Designing a minibinder for the sigma factor SigR

The target is SigR from Rhodobacterales, an ECF sigma factor, one of the proteins that direct bacterial RNA polymerase to particular promoters. Its binding site is mostly helical, mixing nonpolar and charged side chains, and the starting design is a 79-residue minibinder. All structures and outcomes here come from computed models of the complex, not from measurements.

Target sequence: MSRFQTQLKDSLPHLWRYAYSLTRDSYRADDLVQDCVERALRKKSQWDSTRGLKPWLMTILLNLFRDRYRAQVAEVAFVEDYVGGAEDTRWEDRAKLREVVQRLHSLPEGQRQALQLVAFGGLSYAEVSDVLGVPIGTVLSRVARARASLSEVREHRKPELRSVK

Starting binder sequence: MYTEEMLELIELLSKSISSENKSEFEDLFDELKSTRGGSSKRKKLMRKLFRLILREYLPSNYDDNLIEFINDEDSFKKR

Predicted complex (target, then binder):
Amino acid sequence: MSRFQTQLKDSLPHLWRYAYSLTRDSYRADDLVQDCVERALRKKSQWDSTRGLKPWLMTILLNLFRDRYRAQVAEVAFVEDYVGGAEDTRWEDRAKLREVVQRLHSLPEGQRQALQLVAFGGLSYAEVSDVLGVPIGTVLSRVARARASLSEVREHRKPELRSVK
Amino acid sequence: MYTEEMLELIELLSKSISSENKSEFEDLFDELKSTRGGSSKRKKLMRKLFRLILREYLPSNYDDNLIEFINDEDSFKKR
């Protein structure tokens, strides 16, 4: 096993969560991550190893999503799992993630994109600046506004939670 | 080329598969190994295998930390 494969393995949790935050569909997130990994393996000689692997992977994944978004917007929303099955356990374990991702899509695009890369992608603000091509100060302000907006909605929508019982 | 590296990655990741999904993984992996080249069947099997691995690999407790980050700056402040 190569060091590239090991670092890619260690990035998979963030990579999947970022993909899910974009697609809002776990099956499409799975496929998007796989396509990202295949692309990264094919192009691994182009990776600048003096920089983090994770931001490079997020750039690949975002580009793949944008390409696929242009082609697939109308078909995504209605992949029914009316078949039913054991897969329900996976989605139950992800209920909190689903709720958070749903709230993200009420944000202005720039705020959502910056928050997605920091919170789901696990990138530093400098790395997000590189991936999105915006100044780091813009990243900071977008993340701050995004978090403020989401915190206000949560305080309104969460009157009582039995957190420790 | 990249197909071989993808198979090596899948084998690396398979070590985290739980006993409840291990039988399904082994059946799919055996079927994958019996398919040659870049056929559409091989591609579909790769997608099933990778999805099964991702289903097992992603810990759910990380999602709680993510929610805390979004709701409470102090839990993620100054990383």
């Amino acid at each position: 096993m190569s060091r590239f494969q090991t670092q890619l393995k260690d990035s998979l949790p963030h990579l999947w969560r970022y993909a899910y935050s974009l697609t809002r569909d776990s099956y499409r997130a799975d496929d998007l991550v796989q396509d990202c990994v295949e692309r990264a393996l094919r192009k691994k000689s182009q990776w600048d190893s003096t920089r983090g692997l994770k931001p490079w992977l997020m750039t690949i994944l975002l580009n793949l999503f944008r390409d696929r978004y242009r082609a697939q917007v109308a078909e995504v929303a209605f992949v029914e799992d009316y078949v039913g099955g054991a897969e329900d356990t996976r989605w139950e374990d992800r209920a909190k993630l689903r709720e958070v991702v749903q709230r993200l899509h009420s944000l202005p695009e720039g705020q959502r994109q910056a928050l997605q890369l920091v919170a789901f992608g696990g990138l530093s603000y400098a790395e997000v600046s590189d991936v999105l091509g915006v100044p780091i100060g813009t990243v900071l302000s977008r993340v701050a506004r995004a978090r403020a907006s989401l915190s206000e909605v949560r305080e309104h929508r969460k009157p009582e939670l039995r957190s420790v019982k | 080329m990249y197909t071989e590296e993808m198979l090596e990655l899948i084998e690396l990741l398979s070590k985290s598969i739980s006993s409840e999904n291990k039988s399904e993984f082994e059946d799919l992996f055996d079927e994958l190994k019996s398919t040659r080249g870049g056929s559409s069947k091989r591609k579909k099997l790769m997608r099933k295998l990778f999805r099964l691995i991702l289903r097992e690999y992603l810990p759910s407790n990380y999602d709680d930390n993510l929610i805390e980050f979004i709701n409470d700056e102090d839990s993620f402040k100054k990383r």

1. What happens with F50S+D63Q, in binder helices 3 and 4? The mutant is predicted to bind far worse, and no reliable pose emerges. Binder F50 originally rests against target V33, Q34 and V37, while D63 only grazes target R17. Losing the large ring is the likelier cause, though the edits are not separated.

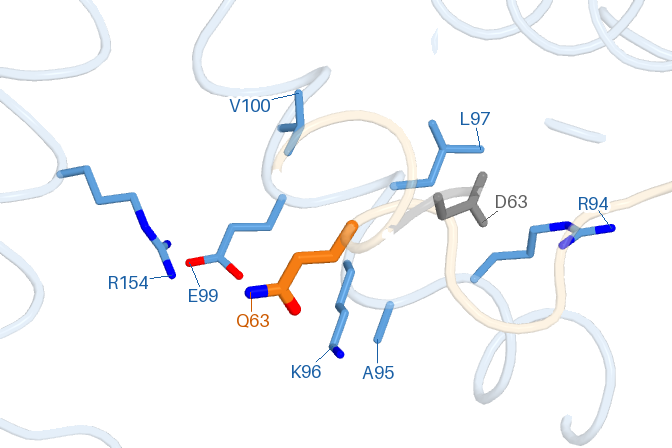
D63Q laid onto the earlier pose near target K96, L97 and V100, with the old side chain gray, the new one orange and target residues blue. Each close-up shows one of several predicted models, with close polar atoms joined by dashes; the text follows the consensus of the predictions, so the two can differ.

2. How does E5L+R47E, in helices 1 and 3, fare? It is expected to reduce affinity. Binder L5 still meets target L41 but cannot keep the salt bridge to K44. Binder E47 loses arginine's salt bridges to target D31 and D35, plausibly because it now shares their negative charge. Either edit could contribute.

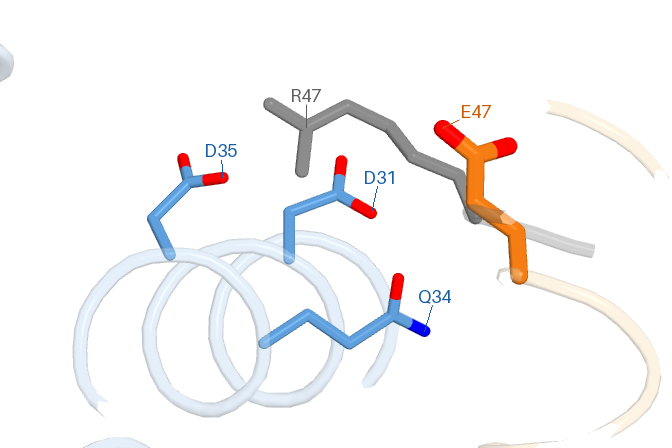
R47E with target D31, Q34 and D35.

3. What does L58A do in the loop after helix 3? Predicted binding is about the same. Alanine keeps target W16 but loses P13. The pose shifts, bringing binder Y62 against target Y20 and F120 and binder I70 against S151, which may compensate. The starting design is retained.

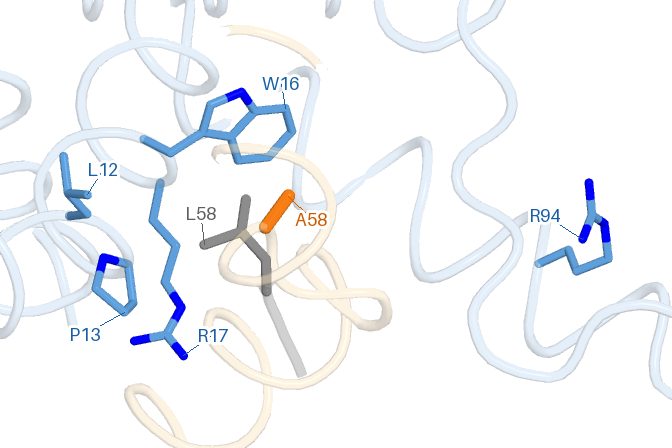
L58A with target P13, W16 and R17.

4. What is the effect of R51F, in helix 3? This mutant is expected to be a weaker binder. Arginine lies against target Y27 and forms salt bridges with D30 and D31, whereas phenylalanine touches D30, D88 and W91 in a shifted pose. Binder F69 also loses target L115. A neutral ring seems a poor substitute for positive charge beside these aspartates.

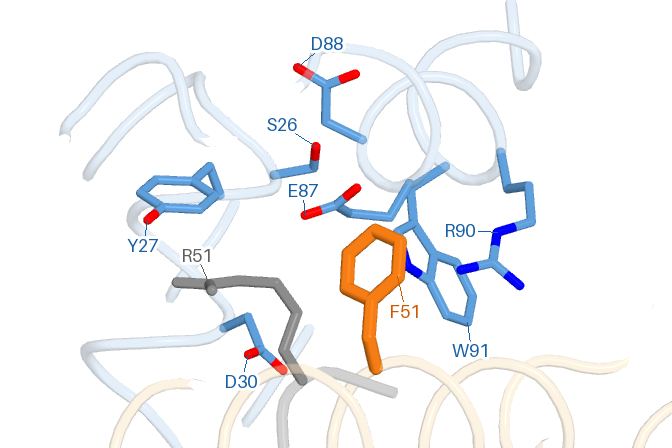
R51F with target Y27, D30, D88 and W91.

5. What follows from F50Y+F69E, in helices 3 and 4? The pair is predicted to bind worse. Binder Y50 keeps target Q34 but loses both valines. Binder F69 sits among target L115, V118, A119 and R147, with a hydrogen bond from its backbone to R147, while glutamate merely brushes A119. Both edits bring polar groups to largely nonpolar surfaces, so either may be costly.

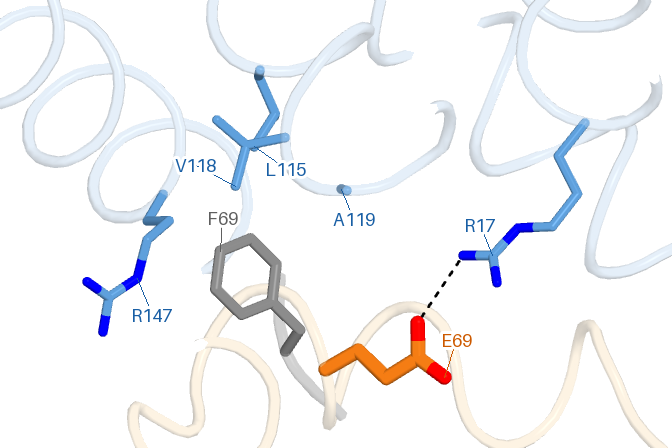
F69E with target L115, V118, A119 and R147.

6. How does Y62F+F69Y, both in helix 4, compare? Expected affinity is essentially unchanged, and neither edit is kept. Binder F62 gains firmer contact with target R17 and reaches L97. Binder Y69 loses target L115 but retains V118, A119 and the backbone bond to R147, suggesting that another aromatic ring can serve here.

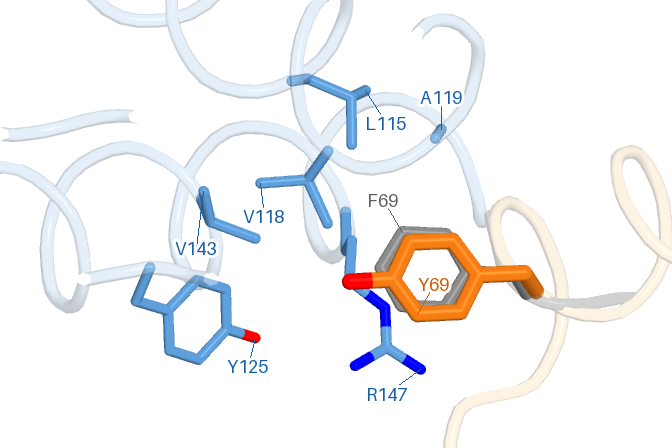
F69Y with target L115, V118, A119 and R147.

7. What does M6Q do in helix 1? It is expected to reduce affinity. Methionine spans target V37, E38 and L41, while glutamine keeps only L41. The two are similar in length, so the polar amide probably suits this greasy patch less well.

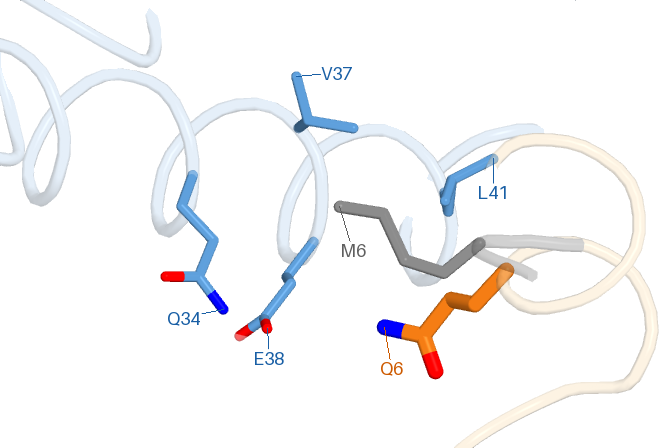
M6Q with target V37, E38 and L41.

8. What about M6E+L66K, in helices 1 and 4? The mutant is predicted to bind worse. Neither charged side chain holds a steady contact, so binder position 6 gives up target V37, E38 and L41, and position 66 gives up A119 and F120. The pose shifts, and binder L12 and L13 lose contacts too. A new salt bridge from binder E8 to target K44 apparently cannot make up the difference.

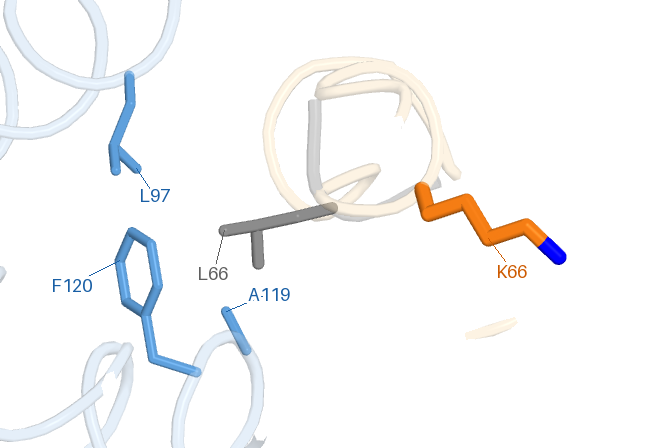
L66K with target L97, A119 and F120.

9. How does E8N, in helix 1, turn out? Predicted binding hardly changes, and the edit is not kept. Glutamate only skims target Q5, and asparagine has no lasting partner, as fits a peripheral position. Elsewhere, binder I70 gains target A119 and F120, while binder L13 loses target L12.

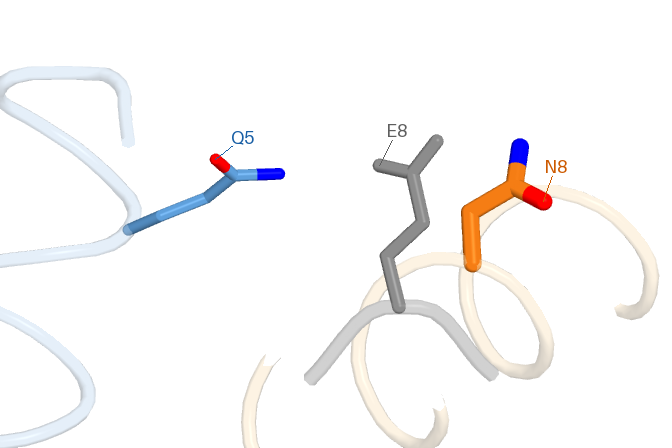
E8N with target Q5.

10. What comes of E8L+R47N, in helices 1 and 3? It is expected to be a far weaker binder, and the model cannot place it with confidence. Binder E8 has little contact to lose, whereas neutral asparagine cannot replace R47's salt bridges to target D31 and D35. That points toward position 47, without clearing the leucine.

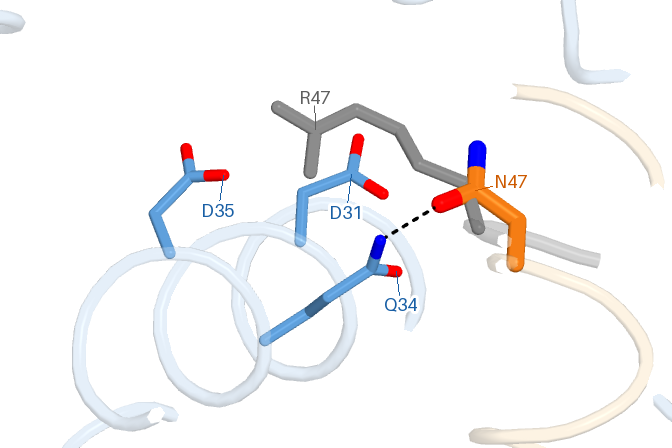
R47N with target D31, Q34 and D35.

11. What is the result of E73D, in helix 5? Expected affinity stays about level, so the starting design remains. Glutamate has only a glancing contact with target R147, and the shorter aspartate has no steady one. Binder F69 loses target L115 at little apparent cost.

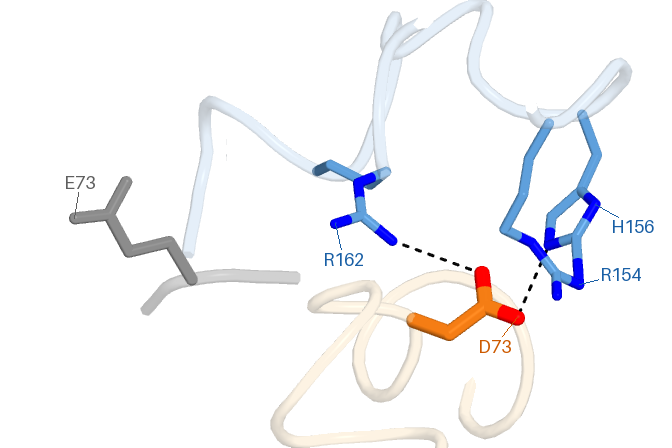
E73D, with the old binder laid onto the new pose, near target R154, H156 and R162.

12. How does R47I fare in helix 3? It is predicted to bind worse. Isoleucine touches target Q34 and hydrogen-bonds to it through the binder backbone, but the salt bridges to D31 and D35 vanish. This single edit supports what the glutamate and asparagine mutants suggest: positive charge matters here.

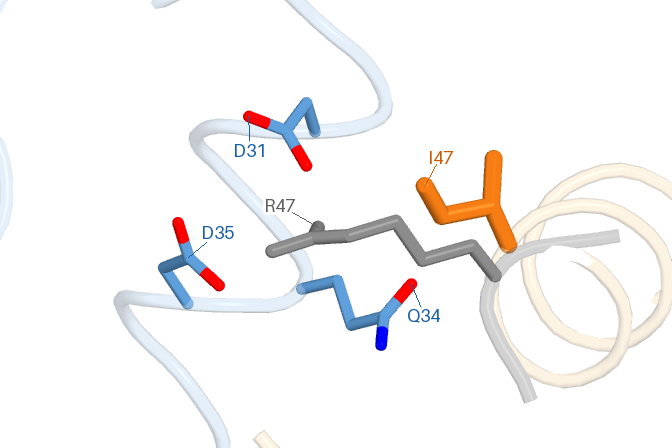
R47I with target D31, Q34 and D35.

13. What does L9F do in helix 1? It is expected to enhance affinity. Leucine reaches only target L8, while phenylalanine contacts Q5, L8, K9, V37 and L41, and binder P59 gains target P13. The larger ring appears to fill spare room between two target helices. This mutant becomes the best design so far.

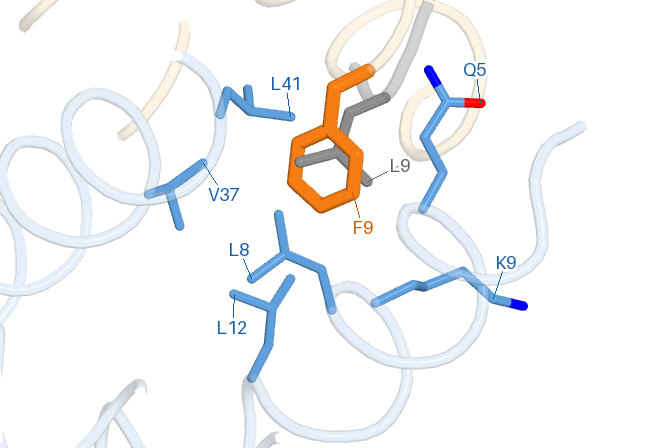
L9F with target Q5, L8, K9, V37 and L41.

14. With F9 in place, what is the effect of F50Y? The mutant is predicted to bind far worse than the best design so far. Tyrosine keeps target Q34 and V37 but loses V33, and binder R47 loses its hydrogen bonds to target Q34 and the D31 backbone. The added hydroxyl may fit badly against the valines and disturb the neighboring polar contacts.

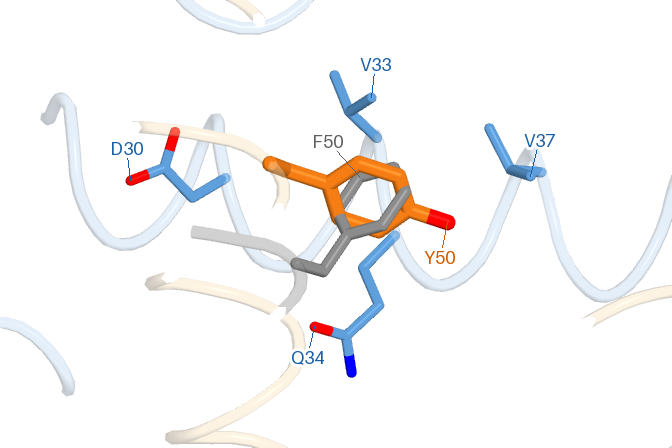
F50Y with target V33, Q34 and V37.

15. How does D64Q, in helix 4, compare? Predicted binding is much the same, and the edit is dropped. In the best design so far, aspartate forms a salt bridge with target K96, which glutamine loses. Binder Y62 trades target L97 for a hydrogen bond to the A119 backbone. The salt bridge seems dispensable or easily offset.

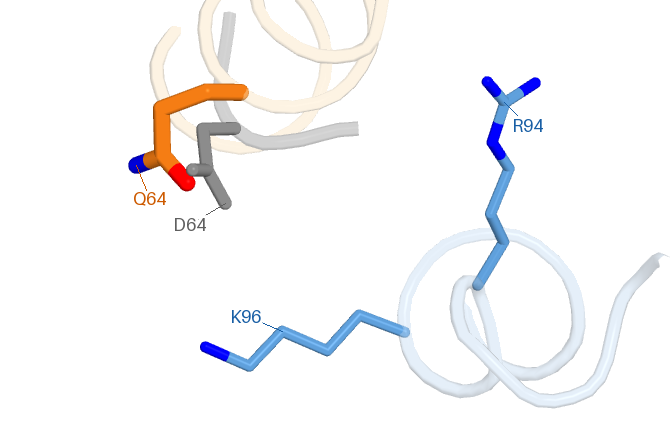
D64Q with target R94 and K96.

16. What happens with M6H, in helix 1? It is expected to be a weaker binder. Histidine keeps target L41 and hydrogen-bonds to the E38 backbone, but loses V37, as glutamine and glutamate do. Binder R47 also loses hydrogen bonds. Methionine's flexible, nonpolar chain probably fits this spot better.

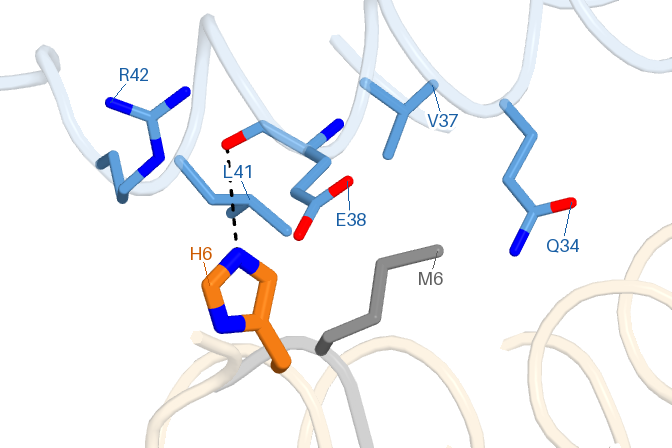
M6H with target V37, E38 and L41.

17. What follows from L12F+L32F, in helices 1 and 2? The pair is predicted to bind better. Binder F12 keeps target M1, Q5 and K9 and adds T6, while position 32 has no steady target contact before or after. Binder R55 gains contact with target R90, and binder E5 loses its salt bridge to K44. The broader ring at 12 may help, but an indirect effect of F32 cannot be excluded. Both edits join L9F in the best design so far.

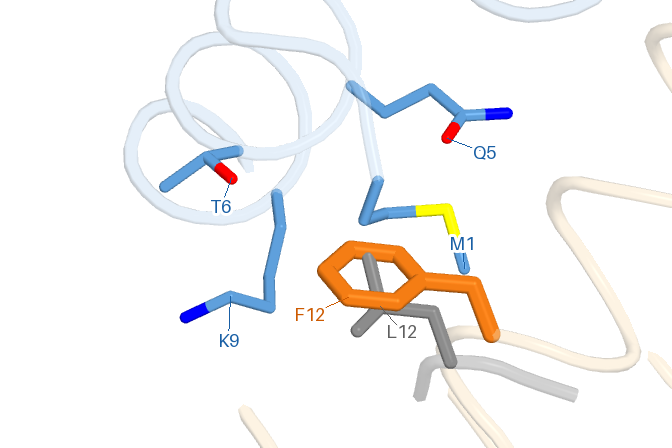
L12F with target M1, Q5, T6 and K9.

18. What does L58K do in the loop after helix 3? Expected affinity is about the same, so leucine stays. Lysine keeps target W16 and exchanges W91 for a hydrogen bond to S26 and a salt bridge to D30. Binder R55 also loses its like-charge contact with target R90. Gains and losses appear to balance, and, as with alanine, this position proves tolerant.

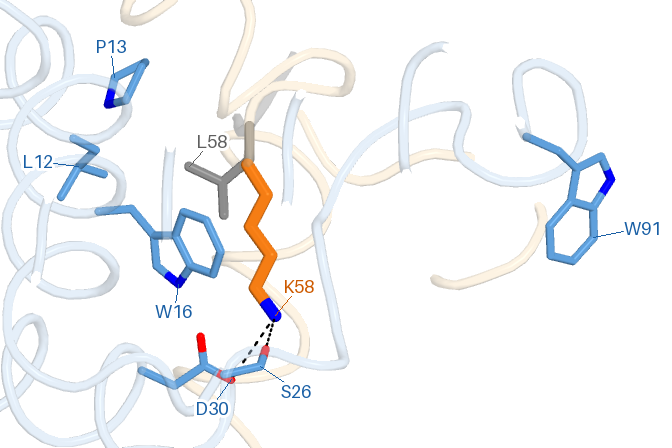
L58K with target W16, S26, D30 and W91.

The best design overall carries L9F+L12F+L32F. It has a confidently modelled interface and is predicted to bind far better than the starting design.

Final binder sequence: MYTEEMLEFIEFLSKSISSENKSEFEDLFDEFKSTRGGSSKRKKLMRKLFRLILREYLPSNYDDNLIEFINDEDSFKKR

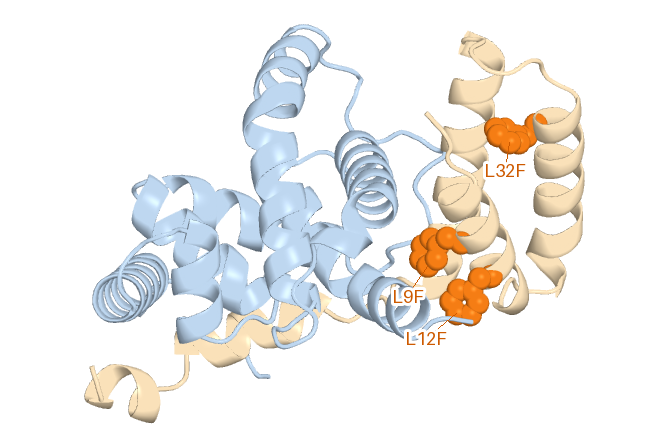
The whole final complex, with the target pale blue, the binder pale orange and the side chains that differ from the start as orange spheres.

Against this target, the predictions favor large nonpolar side chains on binder helix 1: methionine at 6 against target V37 and L41, and phenylalanine at 9 reaching from L8 across to those same residues. Phenylalanine at 12, along the target's N-terminus, is favored only in combination with F32. On binder helix 3, they favor phenylalanine at 50 against target V33 and V37, with arginines at 47 and 51 facing the acidic patch of D30, D31 and D35.

On binder helix 4, the models support leucine at 66 and an aromatic ring at 69 over the target's L115 to F120 stretch, though that evidence comes from paired edits. Binder positions 8, 58, 64 and 73 tolerate the single edits tried. The changes to avoid are those predicted to weaken binding: polar side chains at 6 or 50, even tyrosine's one extra hydroxyl, loss of positive charge at 47 or 51, and probably charged side chains at 66 or 69.